Q: A histidine sits on a helix in the middle of this site, with hydrophobic and charged residues around it. The target is a DnaA N-terminal domain-containing protein from Bacillaceae, and the binder is a nanobody.

The target sequence is: MSQIWTSVKERLREEMEKQSYKTWIENTLAAINEDDLIIYCDNEFQRDWLEKQYIDLIFHTVKVITGQTYEIYFEVKSKDSLIGSVDDMDTLRKKVTDLEKSMKALEERLRRLEGTGSSTH

The starting binder is: EVQLVESGGGLVQAGGSLRLSCAASGFTVSTNTMGWYRQAPGKQRVVVASILSSGTTLYPDSVKGRFTISRDNAKNTVYLQMNSLKPEDTAVYYCAKLDPGTSDYTHWGQGTQVTVSS

In silico complex, binder last:
């Protein structure tokens, strides 16, 4: 299961610039559910970046390693599963993501406070 | 209209080499992911090489070091150089174009037969 992702990551290490691999791929985990390959990222910024910039490379690398087509999904790790050790960009990306989540949550609370005194839509 | 025309197949002895060509029209090879697949009798099509728009090339272990995918952007053509051929490389070889942002190839050529005799 994760052995497939370990093999794919090793190939990605060969194909990517060293710094890009360390920044975006090295700390990821993955699981396979039927024909879905789910890649777990440390934060939403990493997830979104991988999905936009590396989906084609990841998809085709998986295909040459396994010979099979998987649907690729990117998710954020549960708090529990682990933690990227982060010294620089990963720390900043996580902080930005946490701030965005806090802002979104605060906006939702404000909307609910405004909506509590009115009928539901 | 997207069209892909493979050529260069034939009969070759084990240890020999062949170069396949895929002439593309209706789209630009350099801005798309292109691939070579093969299908042996009674088997499913399997990927043997990919070249991404970035120029990155990818191969399964079964052919890595023996096969090389390349492209000539001026001729809008993709190549597969096959060296050290083995009887198990015998198959119909297909050129393929991947639609951007999808998990599937949507365009195939008609294929070219490669037969490797022992």

How should I read the comparisons?

A: Every structure and outcome here is a model's prediction, not an experimental result. Each mutant is made from the running best, initially the starting binder, and compared with it. Numbering is sequential along each chain, with no antibody scheme.

Q: What happens to binding of the target when the binder carries S103L?

A: Binding probably deteriorates sharply. S103, in the binder's CDR3 loop, hydrogen-bonds to target E71. Leucine's side chain cannot do that, but the mutant has no reliable bound structure, so the cause remains uncertain.

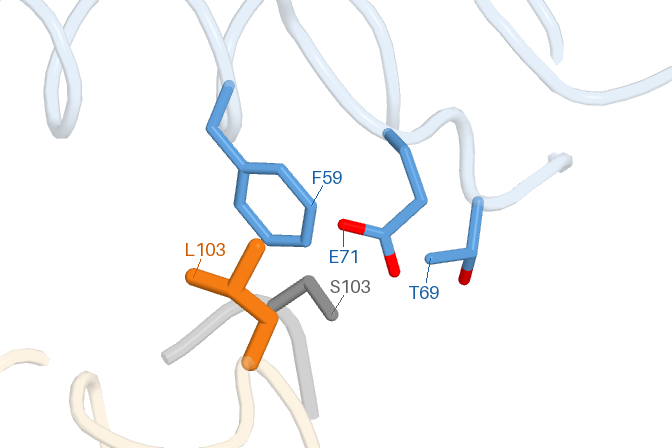
S103L is overlaid on the earlier pose near target F59, T69 and E71, with the old side chain gray, the new one orange and target residues blue. These views use one predicted model apiece and draw its polar contacts as dashes; the description keeps to bonds found in a majority of the models.

Q: Following S50M, how does the binder compare with the running best?

A: It is predicted to bind worse. S50 in CDR2 just grazes target H60 and V64, and with methionine the binder cannot be placed confidently. There may be too little room for the longer side chain.

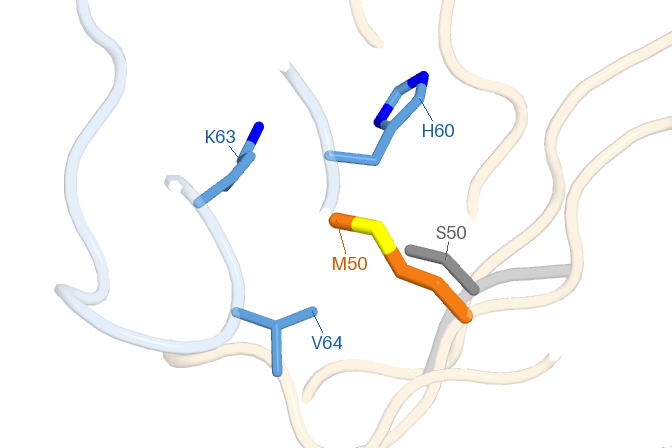
S50M is shown beside target H60, K63 and V64.

Q: Where does S103H/Y105T stand relative to the running best?

A: Ahead in predicted binding, so both CDR3 changes carry forward. Binder position 103 trades its hydrogen bond to target E71 for a light touch on target F59, while position 105 loses its faint contact with target H60. The binder's framework Y37 gains a hydrogen bond to target K63, which may help, but neither change can be credited alone.

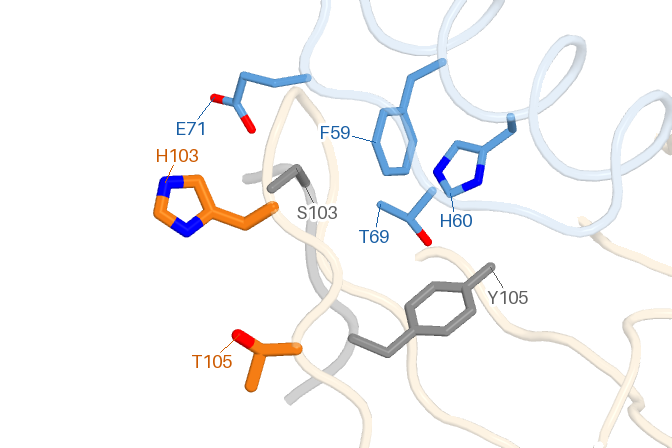
S103H/Y105T is shown with target F59, H60, T69 and E71.

Q: Is T57D/L58I likely to hurt the interaction?

A: Yes, it is predicted to hurt. In CDR2, D57 brushes target E15 as threonine does, while I58 retains leucine's contacts with target E15, H60 and V64 and adds T61. Binder Y37 loses its hydrogen bond to target K63. An acid near a glutamate, or isoleucine's branching close to the backbone, could be responsible.

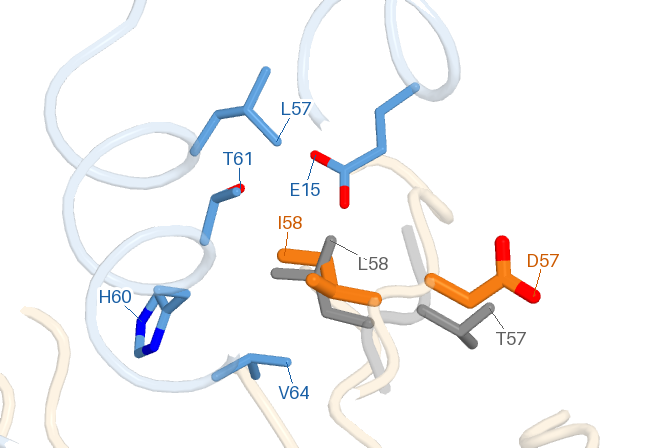
T57D/L58I appears with target E15, L57, H60, T61 and V64.

Q: Is binding lost with L98A?

A: No, a large gain is predicted, and this becomes the running best. L98 in CDR3 rests against target H60, which alanine scarcely reaches. However, binder T33 gains a hydrogen bond to target D56, and binder H103 now packs against that aspartate and forms a backbone hydrogen bond with target H60. Removing bulk seems to let the neighboring loops settle against the helix.

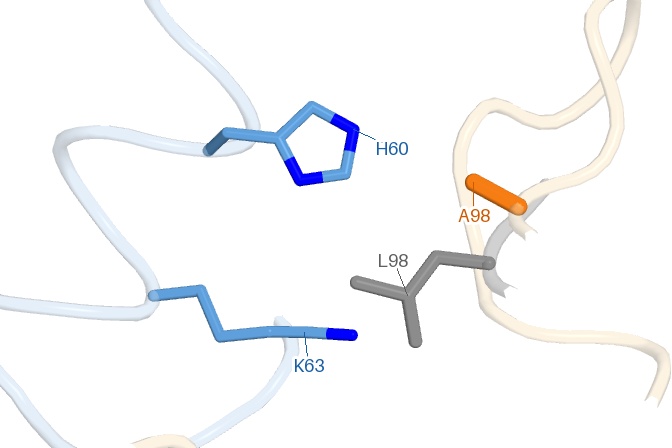
L98A is shown beside target H60 and K63.

Q: What is the expected affinity change for S50N/Y59W/A98D/D104S?

A: A decrease is expected. Binder N50 gains a hydrogen bond to target K63, and binder D98 bonds with target H60 and K63. Binder W59 keeps tyrosine's backbone hydrogen bond to target R11. But replacing D104 in CDR3 removes packing against target F59 and a salt bridge to target K63, and binder K64 loses its bridge to target E14. The new polar contacts apparently fail to cover the losses.

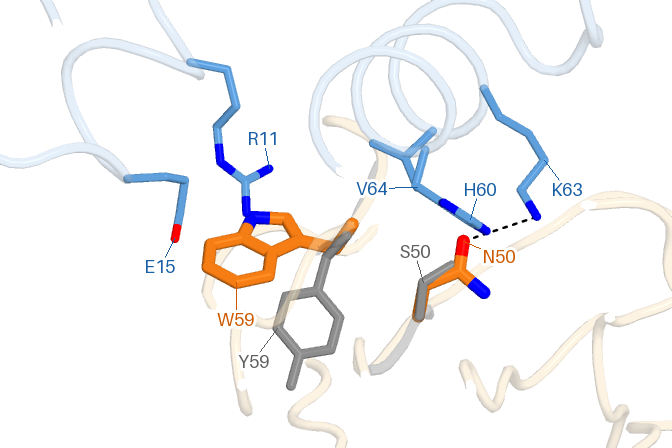
S50N and Y59W appear with target R11, E15, H60, K63 and V64.

Q: What happens to binding when the binder carries L58M?

A: Predicted binding deteriorates greatly. Binder L58 lies across target E15, H60 and V64, and methionine leaves no dependable pose. Both are hydrophobic, so leucine's branched shape may fit where a longer, more flexible chain does not.

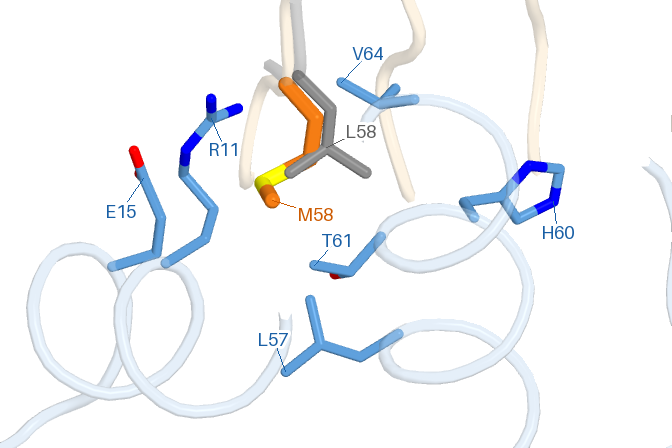
L58M is shown among target R11, E15, L57, H60, T61 and V64.

Q: Following T56F/T102F, how does the binder compare with the running best?

A: It is predicted to bind worse. Both threonines make only glancing contact, whereas F56 in CDR2 packs against target L57, and F102 in CDR3 against target I55 and F59. Binder D104 gains a hydrogen bond to target T69. Yet binder T33 loses its bond to target D56, and binder L58 and H103 stop packing against target E15 and I55, respectively. The rings may displace their neighbors.

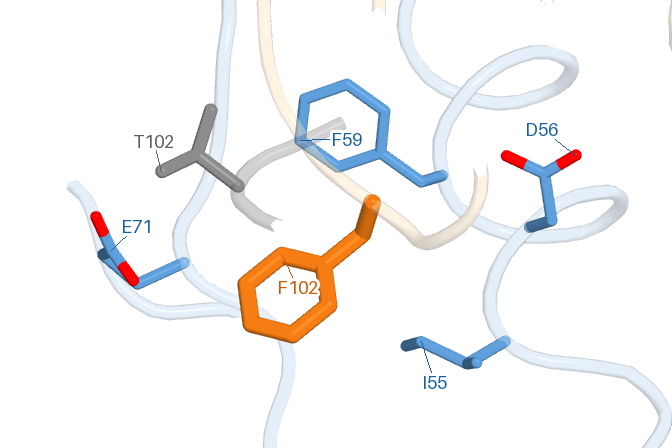
T102F appears near target I55, D56, F59 and E71, with the old binder overlaid on the new pose.

Q: Where does T33N/T102Y/H103G/D104Y stand?

A: Far behind the running best in predicted binding, with no trustworthy pose. Binder T102 contributes little contact, but T33 in CDR1 and H103 in CDR3 both engage target D56 and H60, and binder D104 pairs with target K63. Replacing them together plausibly removes too much support, though the blame cannot be divided.

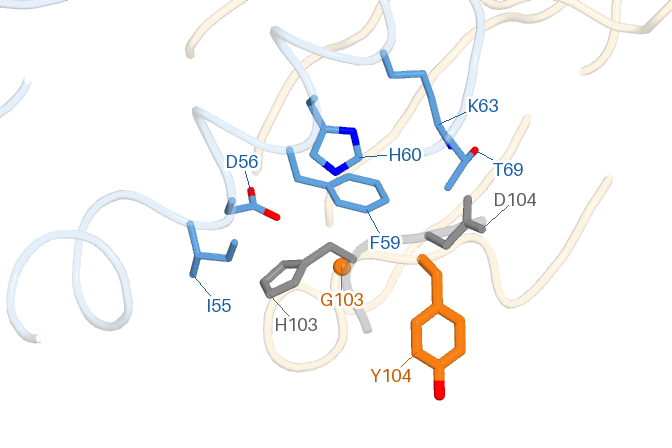
H103G and D104Y are overlaid on the earlier pose near target I55, D56, F59, H60 and K63.

Q: Is H103G/T106F likely to hurt the interaction?

A: Yes, the predicted harm is large, and no reliable pose emerges. Binder H103 nestles against target I55, D56 and F59 and hydrogen-bonds to that aspartate, while binder T106 has no consistent contact. Glycine removes the ring and may loosen CDR3, although the phenylalanine could also contribute.

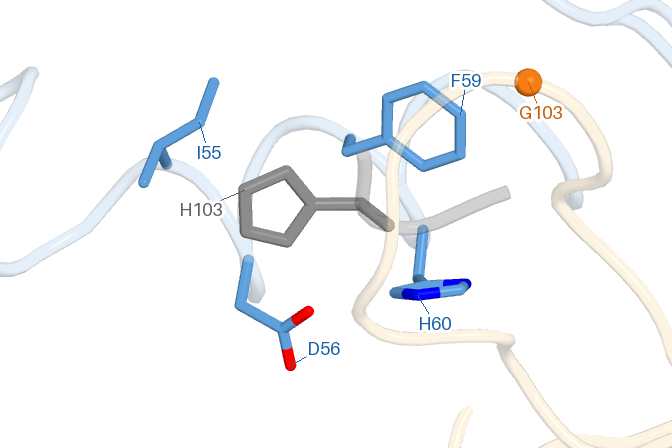
H103G is overlaid on the earlier pose beside target I55, D56, F59 and H60.

Q: Is binding lost with T56N?

A: No, it is predicted to stay about the same, and the running best keeps T56. This CDR2 threonine skims target E15 and L57, while asparagine hydrogen-bonds to the glutamate. Such a bond may only replace those both groups would make with water.

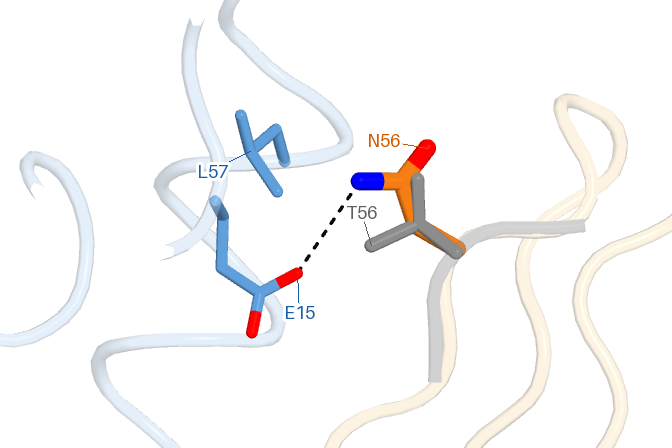
T56N is shown with target E15 and L57.

Q: What is the expected affinity change for Y59W/A98Q?

A: A decrease is predicted. Binder W59 leans on target R11 in place of the backbone hydrogen bond, and binder Q98 only grazes target H60 and K63. Binder D61 loses its salt bridge to target R11, and binder T33 its bond to target D56. Renewed bulk at binder position 98 may undo alanine's benefit, but the tryptophan could matter too.

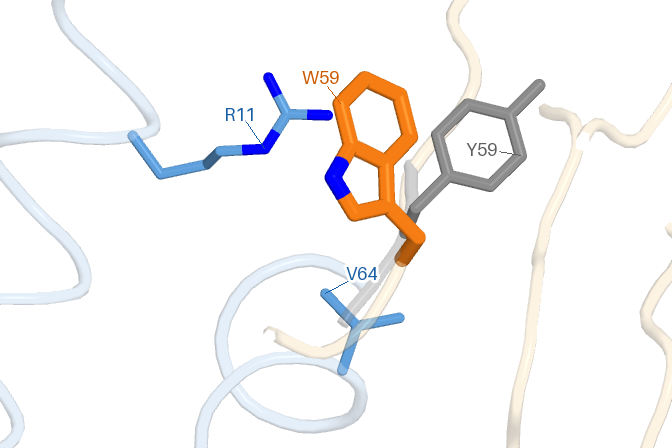
Y59W is shown beside target R11 and V64.

Q: What happens to binding when the binder carries H103G/D104R?

A: Predicted binding deteriorates. Binder G103 keeps only faint contacts where histidine packs closely. Binder R104 forms a salt bridge with target E71, giving up aspartate's contacts with target F59 and K63. The new pairing apparently does not make up for the losses.

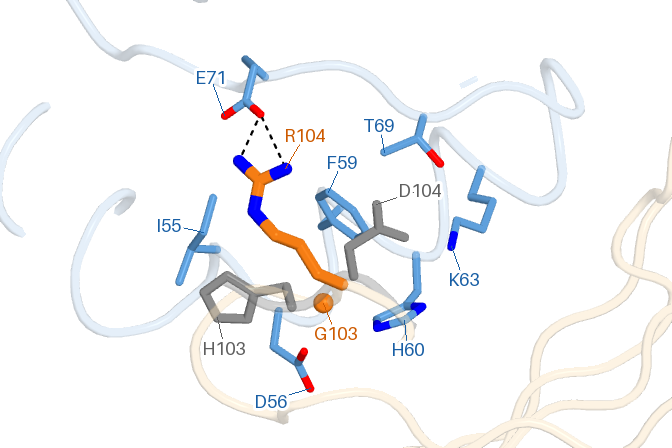
H103G/D104R appears with target I55, D56, F59, H60, K63 and E71.

Q: Following T56Y/T57H/H103L/T105Y, how does the binder compare with the running best?

A: It is predicted to bind better, and all four changes carry forward. In CDR2, Y56 turns light contact with target E15 and L57 into packing, while H57 still only brushes that glutamate. In CDR3, L103 loses histidine's hydrogen bond to target D56 but keeps the packing against target I55, D56 and F59 and the backbone bond to target H60. The restored Y105 covers target H60 and K63, as binder Y37 lets go of that lysine.

The tyrosines' broader coverage may explain the gain, though no change is isolated. Leucine at 103 fares badly in the starting binder, so its value seems to depend on its surroundings.

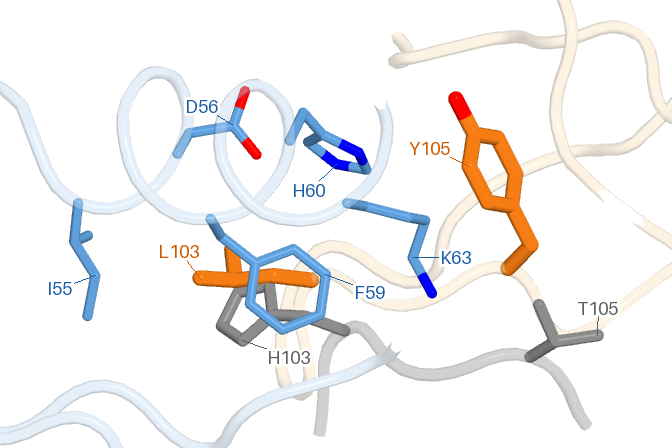
H103L and T105Y appear with target I55, D56, F59, H60 and K63.

Q: Where does L58A stand relative to the running best?

A: Far behind in predicted binding, without a credible pose. Binder L58 now spans target E15, L57, H60 and V64, and alanine is presumably too short to fill that space.

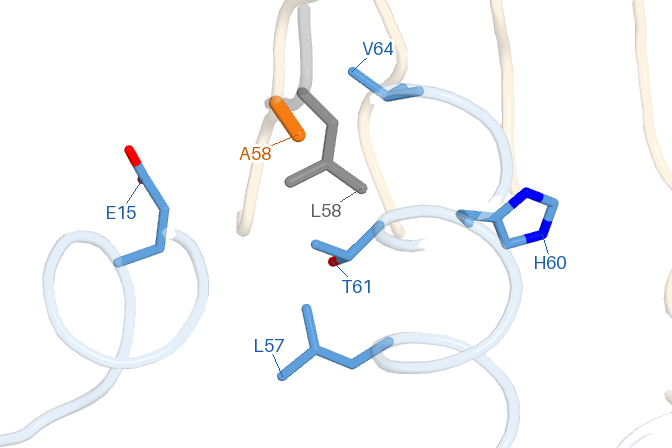
L58A is shown among target E15, L57, H60, T61 and V64.

Q: Is Y105K likely to hurt the interaction?

A: Yes, it is predicted to hurt severely. Lysine loses the ring's contacts with target H60 and K63, and binder L103 stops packing against target I55, D56 and F59. Binder Y37 returns to target K63 and binder P100 meets target D56, without rescuing the mutant. Losing the ring, perhaps with repulsion between the two lysines, appears to shift CDR3.

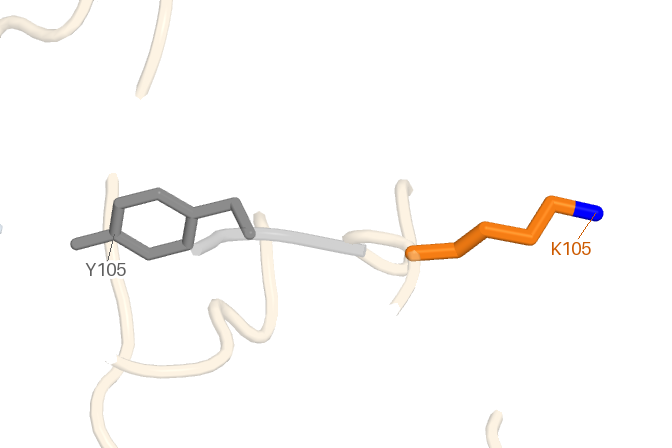
Y105K is shown with the old binder overlaid on the new pose.

Q: Is binding lost with L58V/T102Y?

A: Yes, predicted binding declines. Binder V58 holds target H60 and V64 but no longer packs against target E15 or L57. Binder position 102 loses its slight touch on target F59, while binder K64 gains packing against target R11. Valine's shorter reach is a plausible cause, though the tyrosine may share the blame.

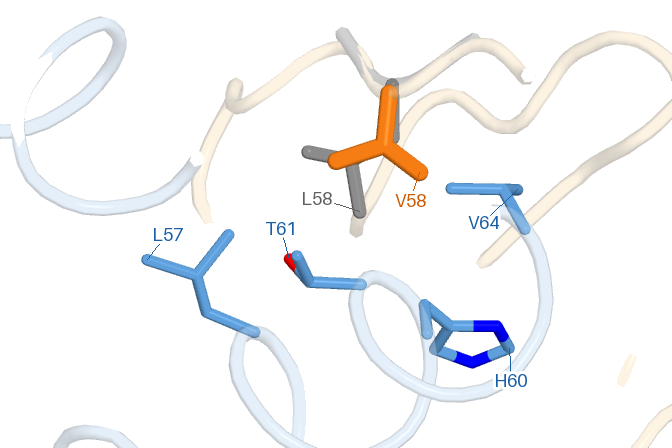
L58V appears near target L57, H60, T61 and V64, with the old binder overlaid on the new pose.

Q: Which design is best overall?

A: The one that differs from the start by T56Y/T57H/L98A/S103L. Its interface is modelled with confidence, and its predicted binding is far better than the starting binder's.

Its sequence is: EVQLVESGGGLVQAGGSLRLSCAASGFTVSTNTMGWYRQAPGKQRVVVASILSSGYHLYPDSVKGRFTISRDNAKNTVYLQMNSLKPEDTAVYYCAKADPGTLDYTHWGQGTQVTVSS

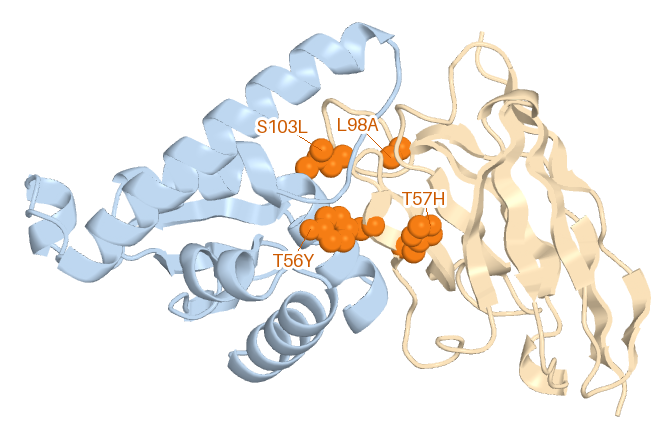
The final complex shows the target in pale blue and the binder in pale orange, with side chains that differ from the start as orange spheres.

Q: What does this target want from a binder?

A: The predictions favor well-fitted packing around target H60. Binder position 58 prefers leucine: methionine and alanine each fare far worse, and mutants containing isoleucine or valine also fall behind. Binder position 98 does best as a small alanine. With that in place, the favored combination is tyrosine at 56 against target E15 and L57, leucine at 103 against target I55, D56 and F59, and tyrosine at 105 over target H60 and K63. Histidine also serves at 103.

Polar contacts surround this packing. Binder T33 hydrogen-bonds to target D56, and binder Y59 makes a backbone bond with target R11. Binder D61, K64 and D104 form salt bridges with target R11, E14 and K63, respectively, while framework V47 and P60 cover target V64.

On the binder, the predictions argue against bulk at 50 or 98 and lysine at 105. Glycine at 103, aromatic rings at 102, tryptophan at 59 and replacement of D104 also look unfavorable, though each appears only alongside other changes. A new contact is most promising when it leaves the packing around the target's histidine intact.